Designing a minibinder for a Jannaschia response regulatory domain-containing protein

Target sequence: MIKTSAHAATAPLSDRIARDDRPVVLTVGFTLQRGREATAAWDDFRAEVAQSQAQAVAKMFVLRPAVVLIDLGLTDGSPLAVADFVSFRHPKARVIFVSDTAMFSDGSLFQHCANVHAHVARGMAEPDMVALIAHHAKAELQRR

Starting binder sequence: QELSLKELRKLFGFYMDYWEFILRRIEDEEELKRFARHMLRQFRRLYREVYFNNDDDSPEGRKLRAEIEEMIEEAEEILE

All structures and binding effects described here are computed, not measured.

1. The parent, meaning the best binder so far, is initially the starting sequence. How does it fare with Tyr18Phe in helix 1 and Phe35His in helix 2? Result: The mutant comes out behind in the prediction. One ring loses a hydroxyl and the other becomes polar, but neither parent nor mutant is placed reliably on the target, so contacts cannot explain the difference.

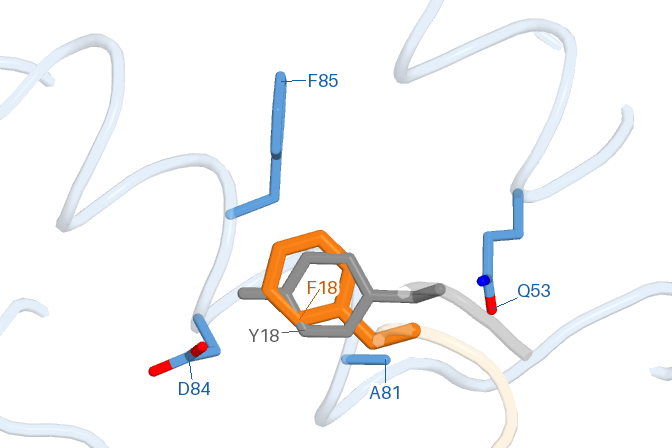
Binder mutation Tyr18Phe near target Gln53, Ala81, Asp84 and Phe85, with the old side chain gray, the new one orange and target residues blue. Here and below, any dashes link polar atoms that lie close in one sampled model; only those that persist from model to model count as bonds in the text.

2. What if Tyr18Phe is paired with Glu49Ser in helix 2? Result: This mutant is less likely to bind, by the model. It gives up a hydroxyl and a negative charge, and its position remains uncertain.

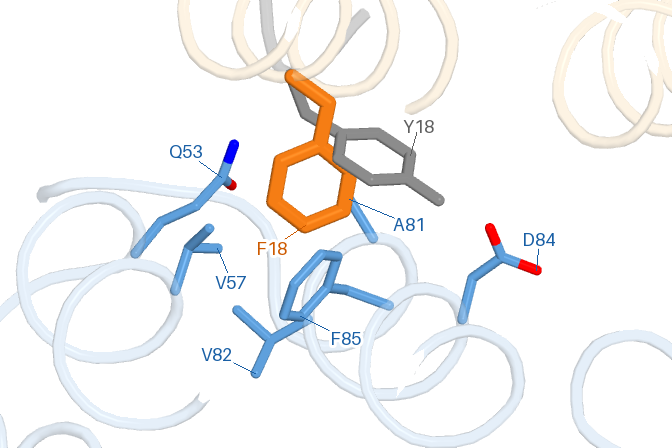
Tyr18Phe with target Val57, Ala81, Asp84 and Phe85.

3. What do His38Asn and Glu49Leu, both in helix 2, do? Result: The pair is predicted to be damaging. A ring becomes a small amide and an acid becomes hydrophobic, with no dependable interface to interpret.

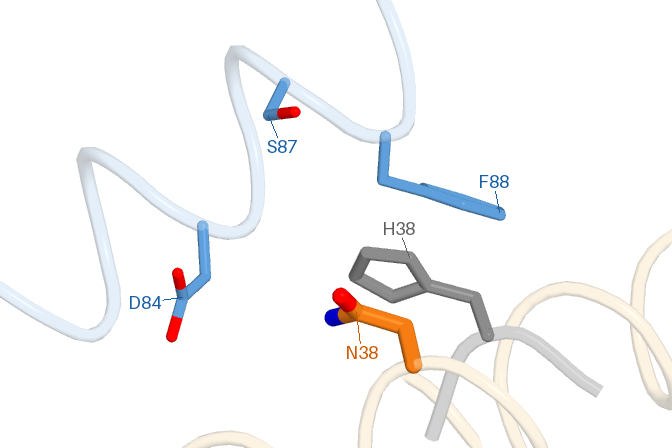
His38Asn with target Asp84, Ser87 and Phe88.

4. How does the combination Ile22Tyr, Phe35Val and His38Asn fare? Result: It falls behind the parent in the prediction. Helix 1 gains a ring and helix 2 loses two, yet the binder still has no settled site.

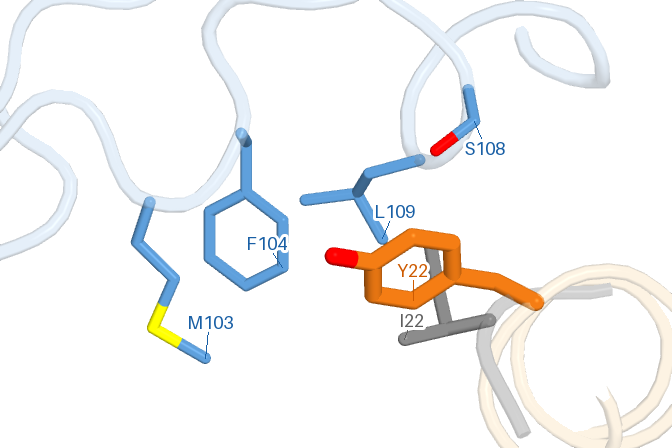
Ile22Tyr near target Met103, Phe104 and Leu109, with the old binder overlaid on the new pose.

5. What follows from Arg34Tyr and Met39Trp in helix 2? Result: By the model, binding becomes less likely. The added aromatic bulk yields no trustworthy placement.

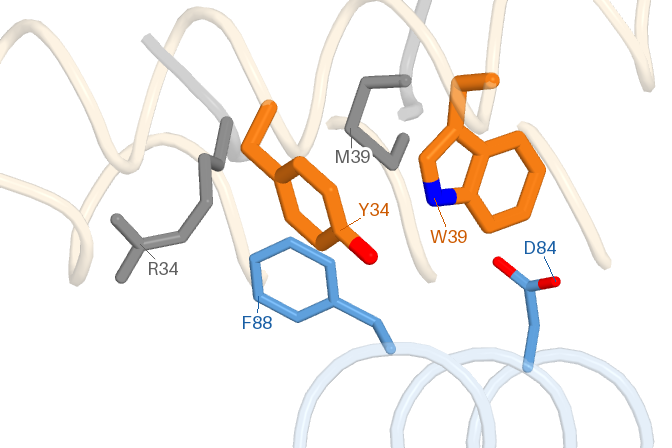
Arg34Tyr and Met39Trp with target Asp84 and Phe88.

6. How do Glu31Leu, Phe35Leu and Glu49Arg compare with the parent? Result: Together they are predicted to be damaging. Helix 2 loses two acids and gains a base, and the docking stays unresolved.

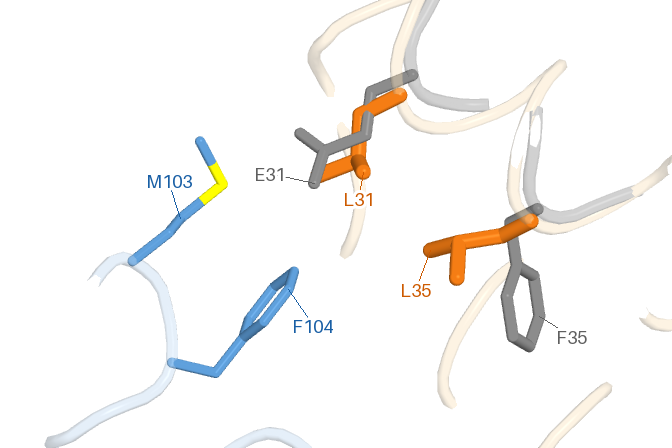
Glu31Leu and Phe35Leu near target Met103 and Phe104, with the old binder overlaid on the new pose.

7. What about Ile22Leu with Arg45Thr? Result: The prediction puts this mutant behind. It reshapes a hydrophobic side chain in helix 1 and removes a charge from helix 2, with no reliable contacts to show which matters.

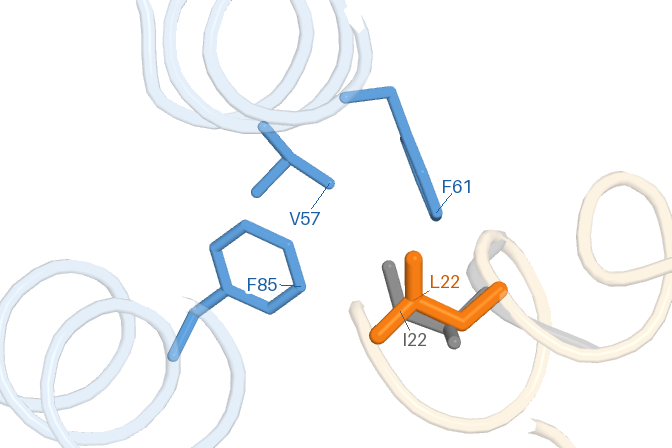
Ile22Leu with target Val57, Phe61 and Phe85.

8. What is the effect of Glu31Arg, Phe35Leu and Leu46Asp? Result: The mutant is less likely to bind, by the model. Aspartate tends to destabilize helices, which might contribute, but the uncertain pose leaves the cause open.

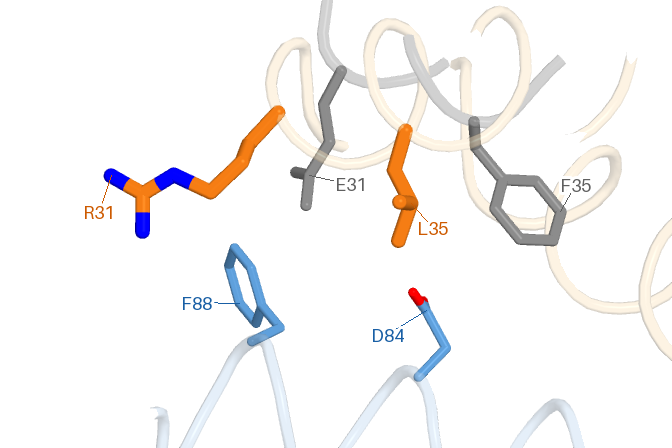
Glu31Arg and Phe35Leu near target Asp84 and Phe88, with the old binder overlaid on the new pose.

9. How do Leu11Phe and Ile22Met in helix 1 fare? Result: They come out behind in the prediction. Both positions stay hydrophobic, and the binder again lacks a credible placement. The starting sequence remains the parent.

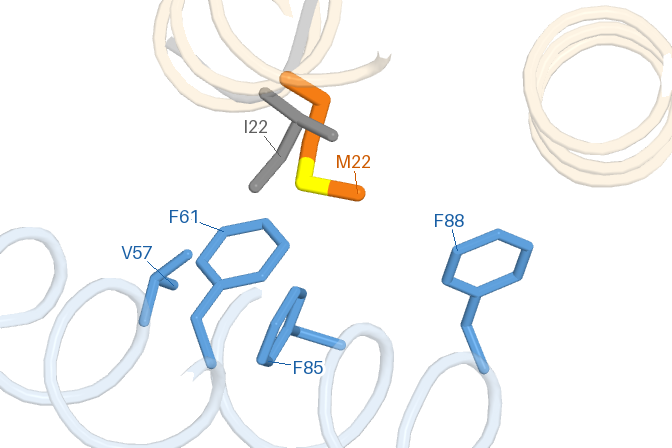
Ile22Met with target Val57, Phe61, Phe85 and Phe88.

10. What happens with Phe14Asp in helix 1 and Ala66Gly in helix 3? Result: The pair is predicted to be advantageous, and this mutant becomes the parent. The binder now has a defined position. Asp14 rests against the target loop at Gly77 and Ser78, hydrogen bonds to the Ser78 backbone, and makes a backbone hydrogen bond with target Gln53. A short carboxylate can accept a bond from exposed backbone, which a phenyl ring cannot, so Asp14 plausibly anchors the helix. Gly66 makes no lasting target contact, though an indirect contribution cannot be excluded.

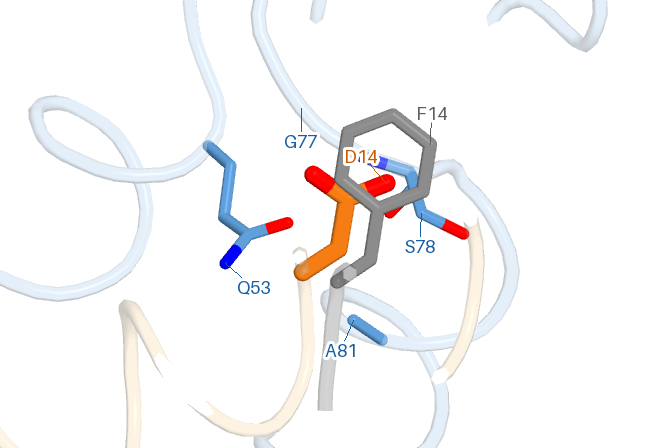
Phe14Asp with target Gln53, Gly77, Ser78 and Ala81.

11. What do Tyr15Phe and Ile22Met in helix 1 do to this parent? Result: The mutant comes out far ahead in the prediction, and both mutations are kept. Phe15 retains the tyrosine's contacts with target Ala81 and Asp84 and adds Leu80. Met22 still meets target Phe61 and Phe85, but trades Val57 for Phe88. A ring without a hydroxyl and a flexible methionine may fit this largely hydrophobic surface better. Binder Glu49 also exchanges its hydrogen bond to target His112 for one to Ser108. Neither mutation earns sole credit, and Ile22Met was part of a losing pair in mutant 9, on a different parent.

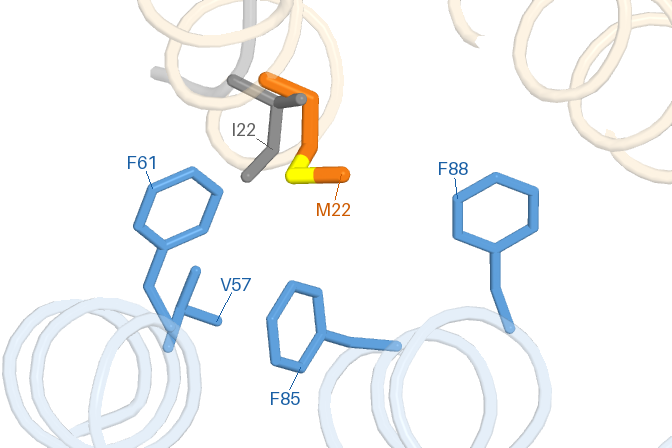
Ile22Met with target Val57, Phe61, Phe85 and Phe88.

12. How do Arg34Ile and Phe35Tyr in helix 2 fare? Result: The model makes binding far less likely. In the parent, both residues lie against target Phe88, whereas the mutant cannot be placed with confidence. Shortening the arginine or adding a hydroxyl to the ring may spoil the fit around that exposed aromatic.

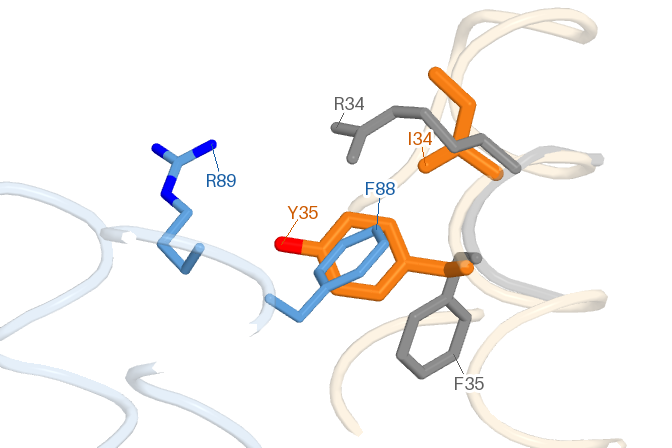
Arg34Ile and Phe35Tyr near target Phe88 and Arg89, with the mutant overlaid on the parent's pose.

13. What follows from Leu8Val and Lys10Thr in helix 1? Result: The pair is predicted to be severely damaging. Leu8 only grazes target Leu109, while Lys10 hydrogen bonds to the backbone of target Gly77, and neither replacement holds a contact. Threonine is probably too short to reach the loop, and both new residues are beta-branched, which helices disfavor. Binder Glu49 also loses target Ser108 and Leu109, although binder Gln42 gains a hydrogen bond to target Asp84.

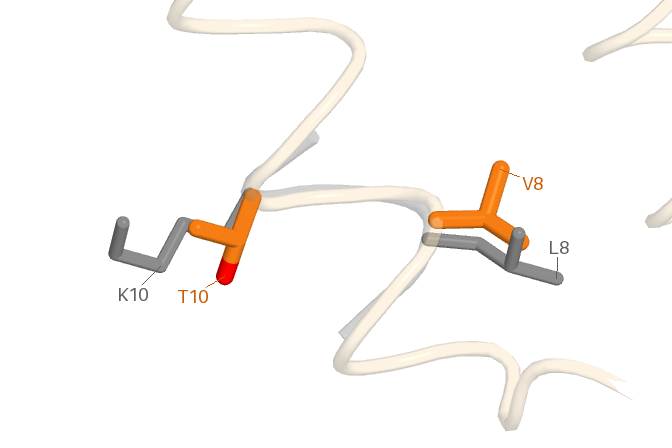
Leu8Val and Lys10Thr, with the old binder overlaid on the new pose and no target residue near enough to draw.

14. What about Tyr18Ser and Arg25Gln in helix 1? Result: This mutant lands far behind in the prediction. Tyr18 covers target Asp84 and Phe85 and hydrogen bonds to Asp84, while Ser18 merely brushes target Gln53. Binder Lys10 and Asp14 also lose their hold on target Gly77. Gln25 keeps the arginine's contact with target Phe61, so the missing ring is the likelier cause.

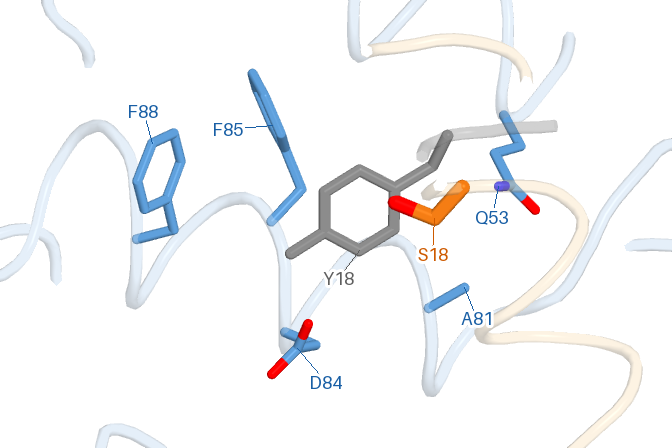
Tyr18Ser with target Gln53, Ala81, Asp84 and Phe85.

15. And if Arg25Gln is paired with Met22Arg? Result: Binding is much less likely, by the model, and the binder loses its defined position. Met22 sits among target Phe61, Phe85 and Phe88, where burying a charge would probably be costly. Arg25Gln appears in both this mutant and the previous one, however, so it may share the blame.

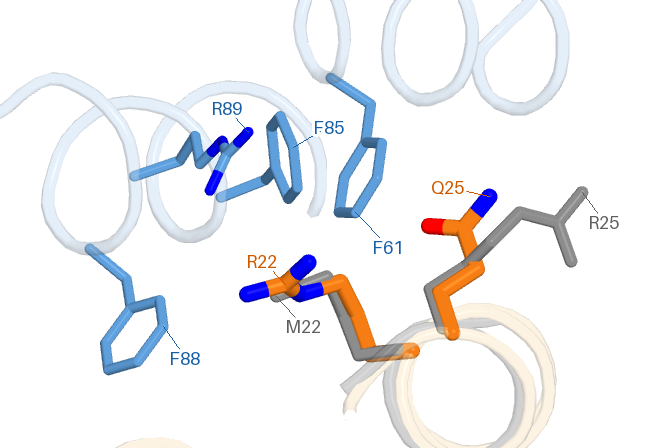
Met22Arg and Arg25Gln near target Phe61, Phe85 and Phe88, with the mutant overlaid on the parent's pose.

16. How do Gln1Ser at the binder's N terminus and Phe35Trp in helix 2 fare? Result: The prediction places them behind the parent. Gln1 lightly touches target Ser105, Asp106 and Gly107, and Ser1 reaches only Asp106. Trp35 meets target Phe88 just as phenylalanine does. These small contact changes do not clearly explain the outcome.

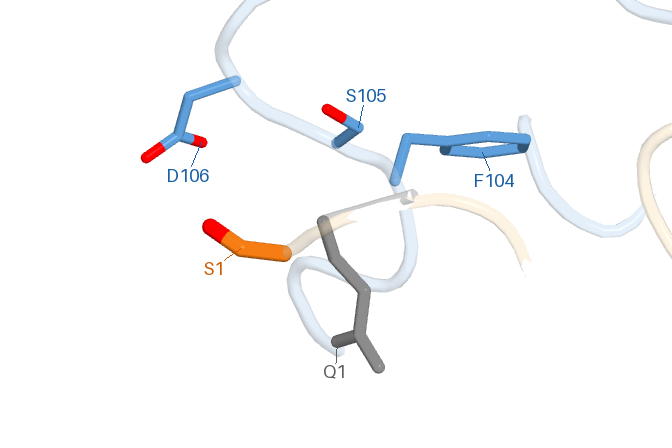
Gln1Ser with target Phe104, Ser105 and Asp106.

17. What happens with Phe21Gln in helix 1 plus His38Arg and Gln42Ile in helix 2? Result: The mutant is more likely to bind, by the model, and becomes the parent. Phe21 lies against target Val57, Ala58 and Phe61, whereas Gln21 meets Ala54 and Val57 and hydrogen bonds to the Ala54 backbone. Arg38 replaces the histidine's hydrogen bond to target Asp84 with a salt bridge, keeps Phe88 and adds Ser87. Ile42 only skims Asp84, which the glutamine contacts more fully. Elsewhere, binder Tyr18 gains target Ala81 and a hydrogen bond to the Phe85 backbone, and binder Arg25 gains target Ala58, while Glu49 loses its bond to target Ser108. The new polar pairings plausibly help, but no mutation is isolated.

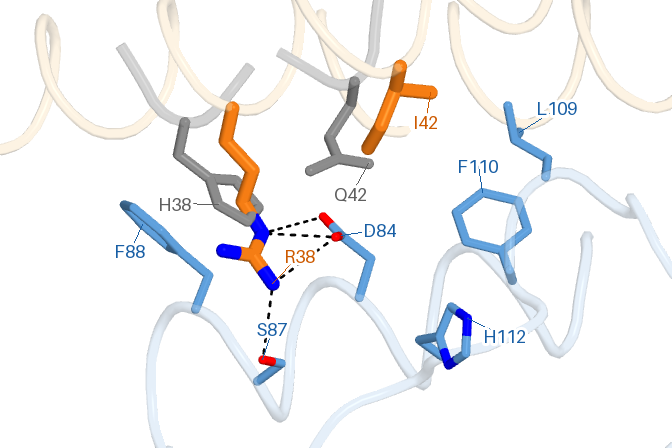
His38Arg and Gln42Ile with target Asp84, Ser87, Phe88 and Leu109.

18. What do Phe15Gln and Gln21Lys in helix 1 do? Result: They are predicted to be strongly damaging, and the binder shifts on the target. Gln15 gives up the ring's contact with target Leu80, hydrogen bonding instead to Ser78 and the Ala81 backbone. Lys21 loses target Ala54 and Val57 altogether. Binder Asp14 loses its bonds to target Gln53 and Ser78, and Lys10 switches from the backbone of target Gly77 to that of Thr75. The new hydrogen bonds apparently cannot replace the hydrophobic fit and original loop contacts.

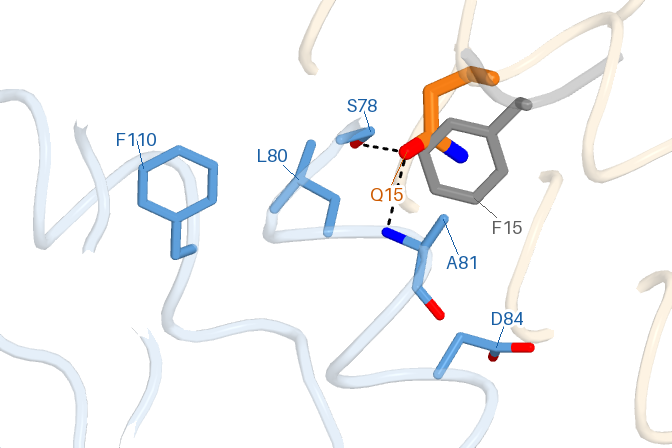
Phe15Gln with target Ser78, Leu80, Ala81 and Asp84.

19. How does the combination Tyr18Leu, Gln21Asn and Arg38His fare? Result: It comes out far behind in the prediction. Leu18 keeps target Phe85 but loses Ala81, Asp84 and the tyrosine's hydrogen bonds. The shorter Asn21 hardly reaches target Ala54 and Val57, and His38 returns to a hydrogen bond with target Asp84 in place of the salt bridge. Binder Phe15 also slips from target Leu80 toward Asp84, and Glu31 loses target Phe88. Each substitution shortens a side chain that makes a polar link, so all may contribute.

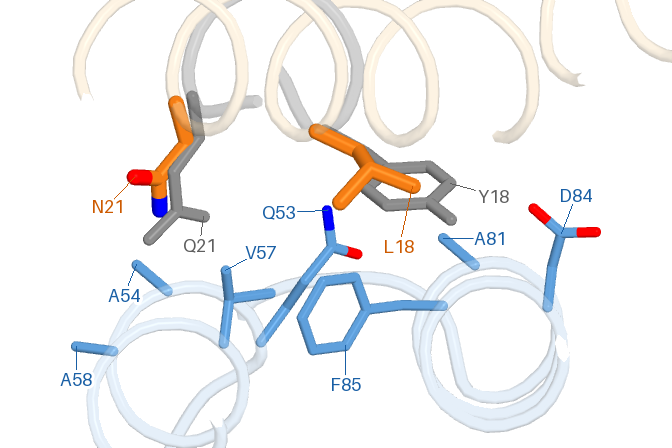
Tyr18Leu and Gln21Asn with target Ala54, Val57, Asp84 and Phe85.

The best design overall is mutant 17, which carries Phe14Asp, Tyr15Phe, Phe21Gln, Ile22Met, His38Arg, Gln42Ile and Ala66Gly. It is far ahead of the start in the prediction and has a confidently modelled interface.

Final binder sequence: QELSLKELRKLFGDFMDYWEQMLRRIEDEEELKRFARRMLRIFRRLYREVYFNNDDDSPEGRKLRGEIEEMIEEAEEILE

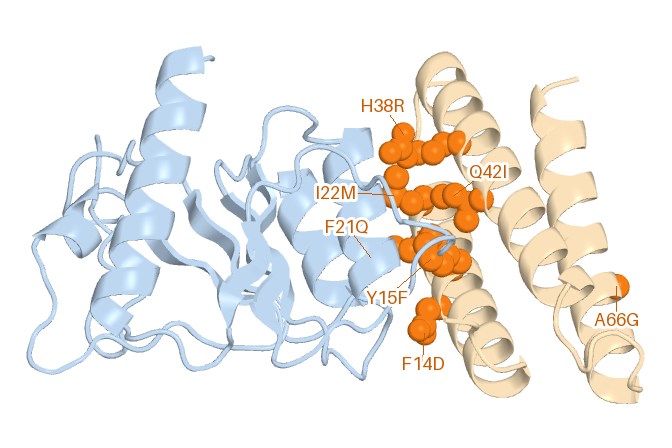
The whole final complex, with the target pale blue, the binder pale orange and side chains that differ from the start shown as orange spheres.

For this target, the predictions favor a hydrophobic center supplied mainly by binder helix 1. Leu11 and Phe15 cover target Leu80, Met22 lies among target Phe61, Phe85 and Phe88, and Phe35 meets Phe88 from helix 2. Position 18 appears to need both a ring and a hydroxyl, as tyrosine spans target Ala81, Asp84 and Phe85 while hydrogen bonding there.

Around that center, the predictions favor polar side chains of the right reach. Binder Lys10, Asp14 and Gln21 bond to the target backbone at Gly77, Ser78 and Ala54, respectively. Binder Arg38 and Glu31 form salt bridges with target Asp84 and Arg89, while Arg25 rests on target Ala58 and Phe61, and Arg45 engages target Ser108 and Leu109.

The changes to avoid, by the model, are glutamine at binder position 15, a charge at 22, shorter side chains at 10, 18 or 21, and replacements for Tyr18 or Phe35. Every mutant combines several mutations, so these preferences for individual positions remain inferences.